# Substitutions in a minibinder against GreA

An arginine, long and positively charged, stands beside a patch of nonpolar side chains on transcription elongation factor GreA from Myxococcia. This surface is the target of an 86-residue helical minibinder. All structures and binding outcomes described here come from computation, not from measurement.

Target sequence: MSEKFPMTPSGFTAMKAHLKRLKDVDRPANSRAIEIARGHGDLSENADYSAAKEEQGLIEAKIRELEAKSLMAEVIDPTKLSGTRVKFGATVTIEDTDGGDSLTYVIVGEHEADIKKGRISIGAPVARALIGKEVGETVTLPGVKGKREVEVTKVEWLDVPALDQAETTS

Starting binder: GLSEEEMKELVEVMDGNGDLKEEDKEELIEAMKENPEKAEEFKENLEKMEDKAKSLKEYMEYFFKAQKIAEELLKEYREKKKKENQ

Predicted complex (target, then binder):
């Protein structure tokens, strides 16, 4: 049985745009490249043809993948959620229990995660440790020998922008 | 190389709350055996996380580097096994 894939609205829009580009731009361009390679008149043409056919397979595989994911996506708008319990789409602030640092992450779908932008996948170990916790609760972070404890100090329900927009605001 | 016990310990970090299936943990261990260079890089980042991180930010940075390596190991292993079974 297939499982649903949670995604933010911006993540879903980006995935649909990628799928559209594959269908409208990449697939037709590849078809033309195949026809050009077949139109050559020498033995090196076979290598070009083979490369273009390989690219075709990659494009078609990616289209199938994104179509399947699109059908199984559960779009969850963080701005429509509320509460102090961490769940998908939450912007979560954690603080070291020894004082000092705090960090803020937003929990997003696997396919829109970007650690450098503070976007952690709901399937990742840190997100799994945070899910279900309330503001004020202590959470043990993943570790080998000594485990680090943090406190969830804030849960917010903010718009999750496109990655390019988030990159320009840092 | 890494011993079986060391690999199990490192893999448990990726398990987090104990939600991973035993099959997934076993696959990661096998992936580490088949790519010792990445397995060592995985171990090194987790050791730095434990031994060198001075701040929560550094701790999380090492952790996420290790996580990415584990994901790459697993992806490569699964792709190889898929081809072998065809």
């Amino acid at each position: 049985m297939s499982e649903k894939f949670p995604m933010t609205p911006s993540g879903f829009t980006a995935m649909k745009a990628h799928l559209k580009r594959l269908k409208d731009v990449d697939r037709p361009a590849n078809s033309r490249a195949i026809e050009i390679a077949r139109g050559h008149g020498d033995l090196s043409e076979n290598a070009d043809y083979s490369a273009a056919k390989e690219e075709q397979g990659l494009i078609e595989a990616k289209i199938r993948e994104l179509e399947a994911k699109s059908l199984m996506a559960e779009v969850i708008d963080p701005t429509k959620l509320s509460g102090t319990r961490v769940k998908f789409g939450a912007t979560v602030t954690i603080e070291d229990t020894d004082g000092g640092d705090s960090l803020t992450y937003v929990i997003v779908g696997e396919h829109e995660a970007d650690i450098k932008k503070g976007r952690i996948s709901i399937g990742a170990p840190v997100a799994r440790a945070l899910i279900g916790k309330e503001v004020g609760e202590t959470v043990t972070l993943p570790g080998v020998k000594g485990k680090r404890e943090v406190e969830v100090t804030k849960v917010e329900w903010l718009d999750v922008p496109a990655l390019d927009q988030a990159e320009t605001t840092s | 190389g890494l011993s079986e016990e060391e690999m199990k310990e490192l893999v448990e970090v990726m398990d987090g709350n104990g939600d991973l299936k035993e099959e997934d943990k076993e696959e990661l261990i096998e992936a580490m055996k088949e790519n010792p260079e990445k397995a060592e890089e995985f171990k090194e980042n987790l050791e730095k996380m434990e031994d060198k991180a001075k701040s929560l930010k550094e701790y999380m940075e090492y952790f996420f580097k290790a996580q990415k390596i584990a994901e790459e190991l697993l992806k490569e292993y699964r792709e190889k096994k898929k081809k072998e079974n065809q």

At the start, the binder's fourth helix lays Leu56, Tyr59, Met60, Phe63 and Phe64 across the patch, while the end of its first helix and the following loop meet the arginine, target Arg128. Each variant is made from and compared with the baseline, the best design so far. All substitutions are in the binder.

1. F63W with F64L is predicted to bind far worse. In the baseline, these fourth-helix rings cover target Pro125, Val126, Pro142, Tyr105, Ile115 and Ile120. The variant cannot be placed reliably on GreA, so there are no new contacts to explain the loss.

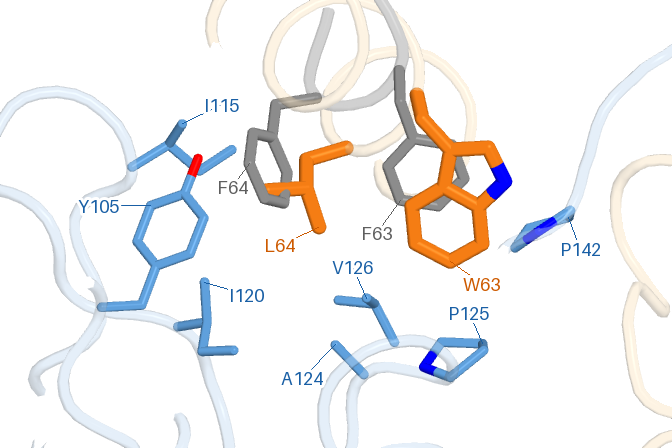
F63W and F64L near target Tyr105, Pro125 and Val126, with old side chains gray, new ones orange and target residues blue. In every panel, a dashed line is a polar contact in that particular model; the text goes by what most predictions agree on, which may be fewer bonds.

2. D15S with N17K leaves predicted binding about the same, and the baseline stays. Both positions lose hydrogen bonds to target Arg128, though Lys17 still leans on it and approaches the like charge of target Lys133. Those bonds appear dispensable.

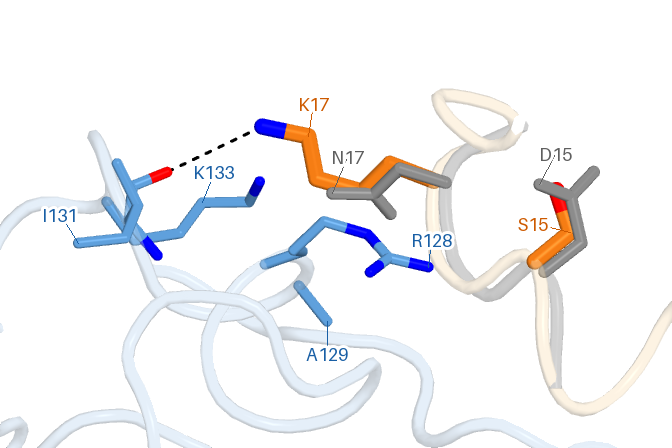
D15S and N17K near target Arg128 and Lys133.

3. E9Q with N17D is predicted to be harmless but no improvement, and is not kept. Position 9 in the first helix has no steady target contact either way, and Asp17 lets go of target Arg128, again suggesting that Asn17 contributes little.

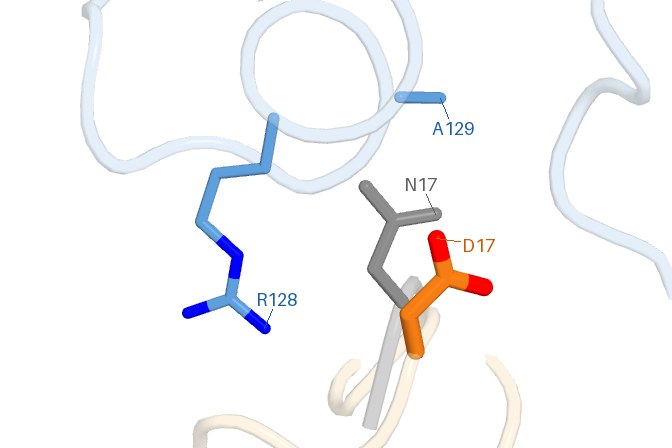
N17D beside target Arg128 and Ala129.

4. M14V with F63Y is a poorer predicted binder. Binder positions 14 and 15 lose their backbone hydrogen bonds to target Arg128. Tyr63 keeps target Pro125 and Pro142 but loses Val126, perhaps because its hydroxyl suits that nonpolar surface poorly.

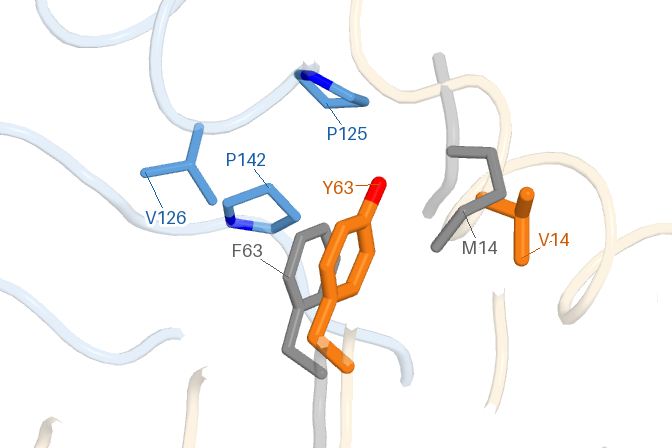
M14V and F63Y with target Pro125, Val126 and Pro142.

5. V13F with F64S is expected to reduce affinity. Val13 in the first helix spans target Pro142, Gly143 and Val144, whereas Phe13 meets only the glycine. Small, polar Ser64 retains only target Ile115. Lost nonpolar contact at either position could be responsible.

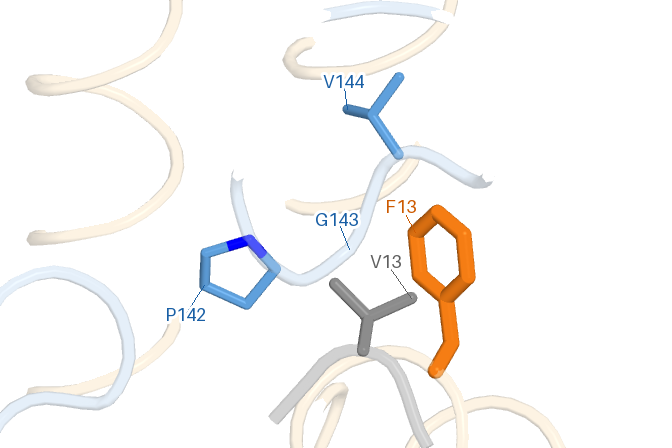
V13F against target Pro142, Gly143 and Val144.

6. M14I with S55N is predicted to be very harmful. Loop position 55 only grazes target Asp101 and Arg148, before and after, but the backbone bonds from binder positions 14 and 15 to target Arg128 vanish. Branched isoleucine may disturb the helix, though the contacts hardly explain so large a loss.

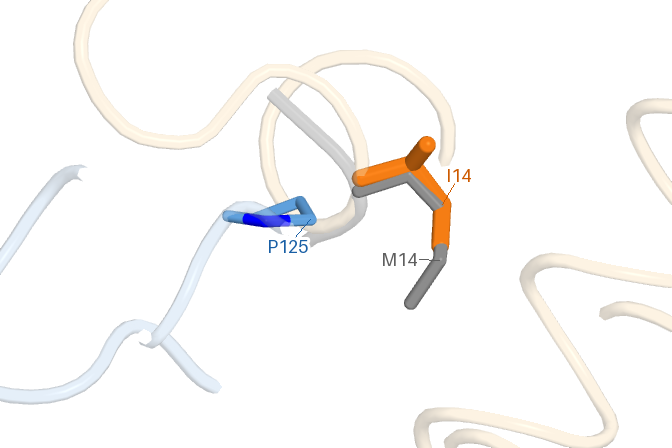
M14I near target Pro125.

7. V13D with L56F gives a far poorer predicted binder. Asp13 keeps only target Val144, placing a charge where valine made nonpolar contact, which is probably costly. Phe56 retains leucine's neighbors and adds target Asp96, but loses its backbone bond to target Asp101.

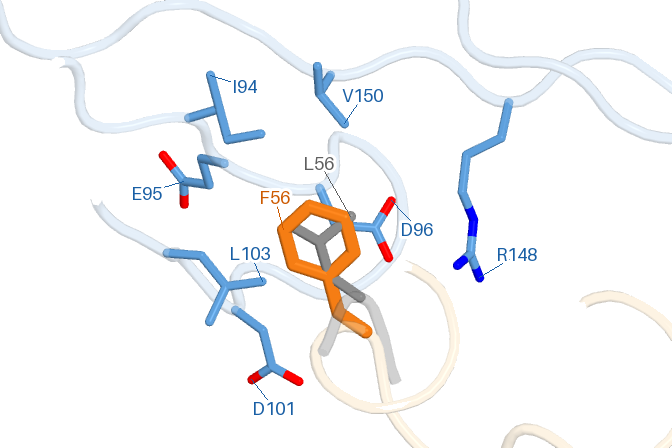
L56F among target Ile94, Asp96, Leu103 and Val150.

8. M14F with Q67L is expected to reduce affinity sharply. Leu67 in the fourth helix settles against target Pro125, but Phe14 finds no steady partner, and hydrogen bonds to target Arg128 disappear. Met14 may support the local fold, although none of its replacements is tested alone.

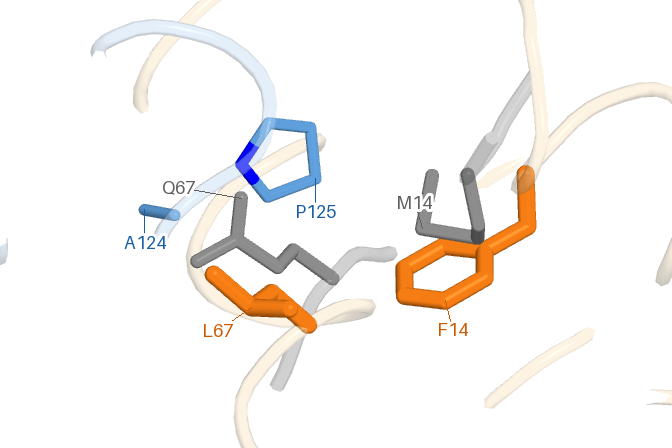
M14F and Q67L with target Ala124 and Pro125.

9. D19A with M60L is predicted to bind better and becomes the baseline. Loop residue 19 trades a salt bridge with target Arg128 for contact with Pro125, and the arginine now bonds to the binder backbone at 17 and 18 instead of 14 and 15. Leu60 keeps target Tyr105 and exchanges Leu103 and Val126 for Leu141. Either substitution may improve the nonpolar fit, and exposed salt bridges often contribute little.

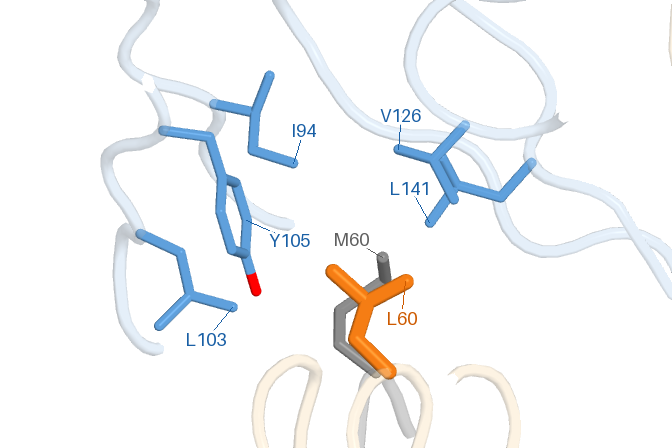
M60L among target Leu103, Tyr105, Val126 and Leu141.

10. G16F with N17F is predicted to be harmful. Gly16 only brushes the target, whereas Phe16 engages its Pro125, Val126, Leu141 and Pro142. Position 17 leaves target Arg128 and Ala129 for Ile115, Val126 and Pro142. The binder shifts, possibly because these rings compete for the surface used by its fourth helix.

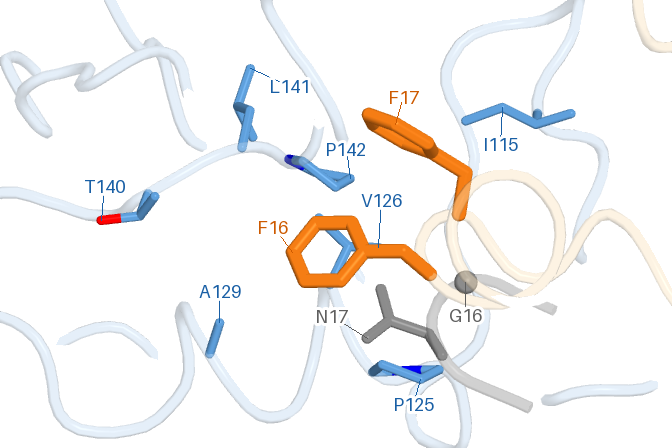
G16F and N17F near target Ile115, Val126 and Pro142, with the old binder laid onto the new pose.

11. A19L with F64M is predicted to bind much worse. Leu19 reaches target Arg128 while binder Asn17 loses hold of it. Met64 keeps target Ile115 and Ile120 but not Tyr105 or Val126, suggesting that a flexible chain covers this patch less well than a ring.

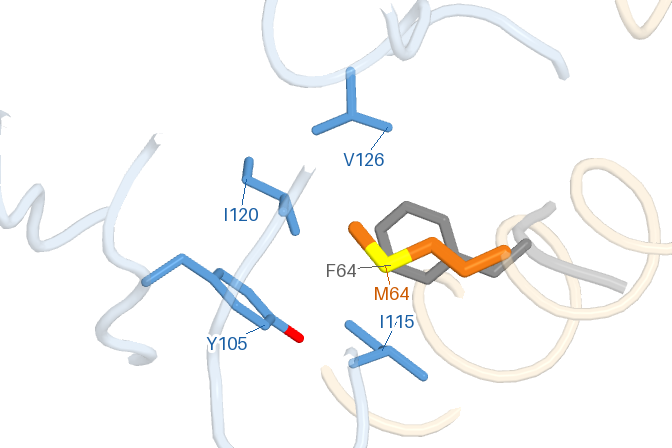
F64M among target Tyr105, Ile115, Ile120 and Val126.

12. E5K with N17G is expected to enhance affinity, and both substitutions are carried forward. Position 5 in the first helix makes no lasting target contact in either form. Gly17 keeps the backbone bond to target Arg128 while shedding asparagine's other contacts with Arg128 and Ala129. No new contact explains the gain; an easier loop turn or the altered charge might.

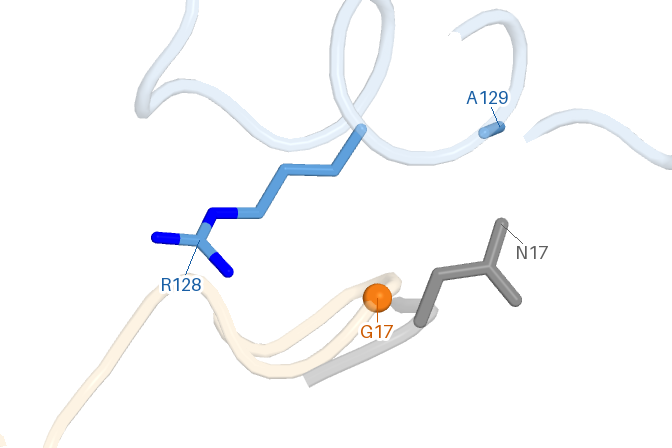
N17G beside target Arg128 and Ala129.

13. L46Y with Y59E is a much poorer predicted binder. Position 46 in the third helix loses target Val144. Glu59 forms a salt bridge with target Arg148 but gives up tyrosine's contact with Leu141 and its hydrogen bond to the Pro142 backbone. The charge pair apparently cannot repay these losses.

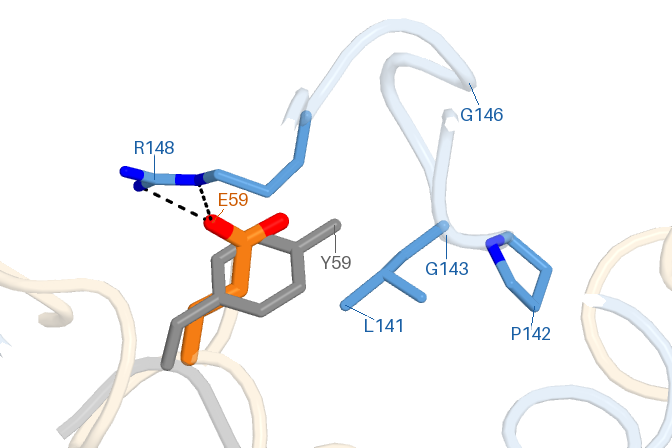
Y59E near target Leu141, Pro142 and Arg148.

14. L46R with Y59R is expected to reduce affinity greatly. No trustworthy bound arrangement emerges, so the cause is uncertain. The original side chains rest against target Val144, Leu141 and Arg148, a nonpolar and positive setting that plausibly disfavors arginine.

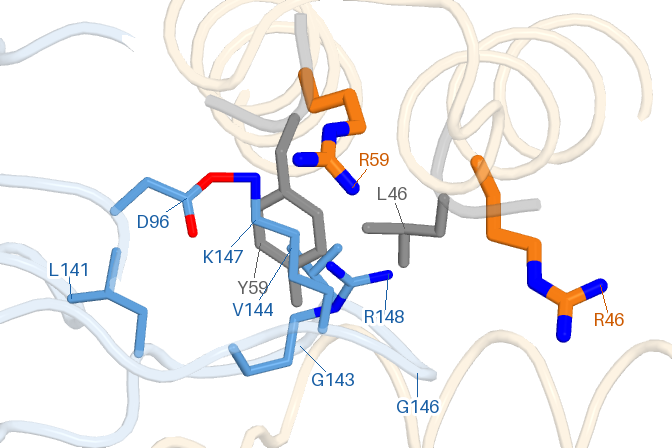
L46R and Y59R with target Leu141, Val144 and Arg148.

15. A19Q with F63Y is predicted to be strongly harmful. Position 19 moves from target Pro125 to Arg128, which loses its bond to binder Gly17. Tyr63 retains only target Pro125. As in variant 4, it loses target Val126, hinting that the hydroxyl displaces the ring.

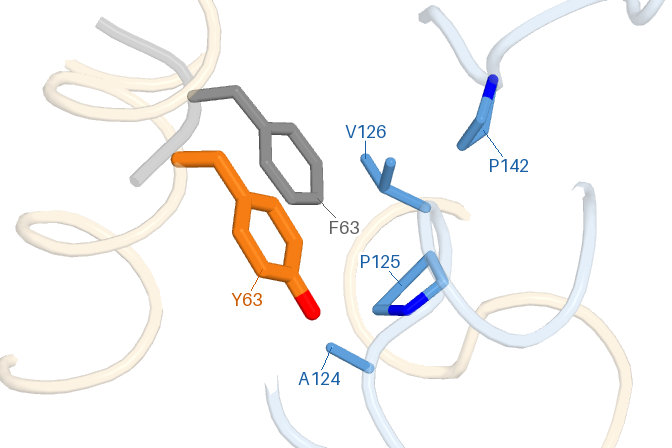
F63Y near target Pro125, Val126 and Pro142.

16. D15G with G16F is a better predicted binder and becomes the baseline. Position 15 has no steady target contact before or after. Where Gly16 skimmed the surface, Phe16 lies against target Ala129 and Pro142, and binder Ala19 gains target Ala124. The contrast with variant 10 suggests that this ring's value depends on its neighbors, here flexible glycines.

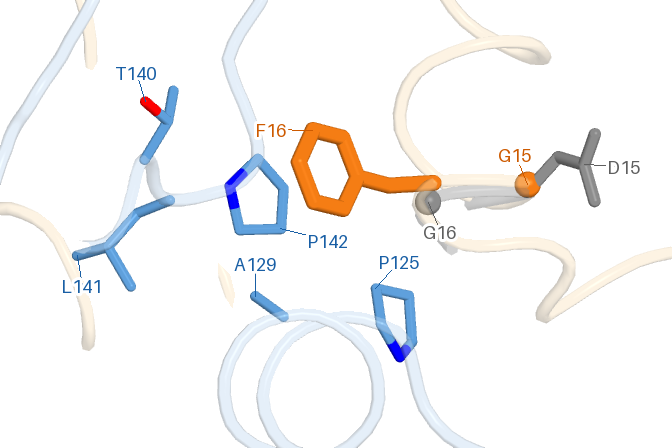
D15G and G16F near target Pro125, Ala129 and Pro142.

The best design overall is variant 16, which carries E5K, D15G, G16F, N17G, D19A and M60L. It is predicted to bind far better than the start, and its interface is modelled with confidence.

Final binder: GLSEKEMKELVEVMGFGGALKEEDKEELIEAMKENPEKAEEFKENLEKMEDKAKSLKEYLEYFFKAQKIAEELLKEYREKKKKENQ

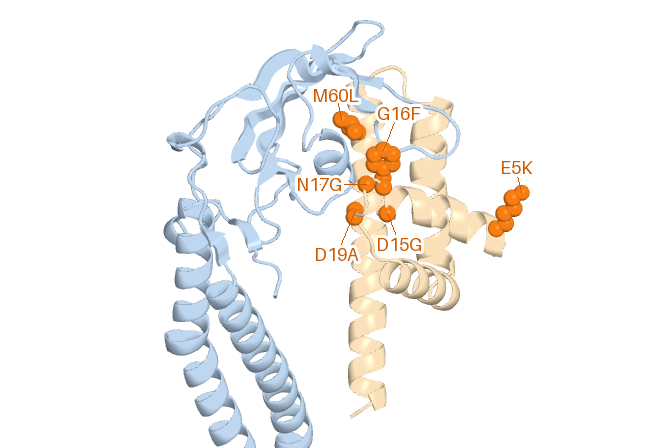
The final complex, with GreA pale blue, the binder pale orange and side chains that differ from the start as orange spheres.

Against GreA, the predictions favor a nonpolar face on the binder's fourth helix. Leucines at 56 and 60 cover the surface around target Ile94, Leu103 and Tyr105, and phenylalanines at 63 and 64 cover the area around target Pro125, Val126 and Ile115. Binder Tyr59 supplies both a ring and a hydrogen bond to the target backbone. Alongside, nonpolar Val13 and Leu46 of the binder hold the target loop around Val144, whose backbone bonds to binder Glu50.

In the binder's loop, the predictions favor alanine at 19 and a single phenylalanine at 16 flanked by glycines, with Met14 retained just before them. A salt bridge to target Arg128 appears unnecessary. Because the substitutions come in pairs, individual blame is uncertain, but the predictions disfavor variants that put charge at 13, 46 or 59, place aromatic rings at both 16 and 17, or replace Phe63 or Phe64, even with similar side chains.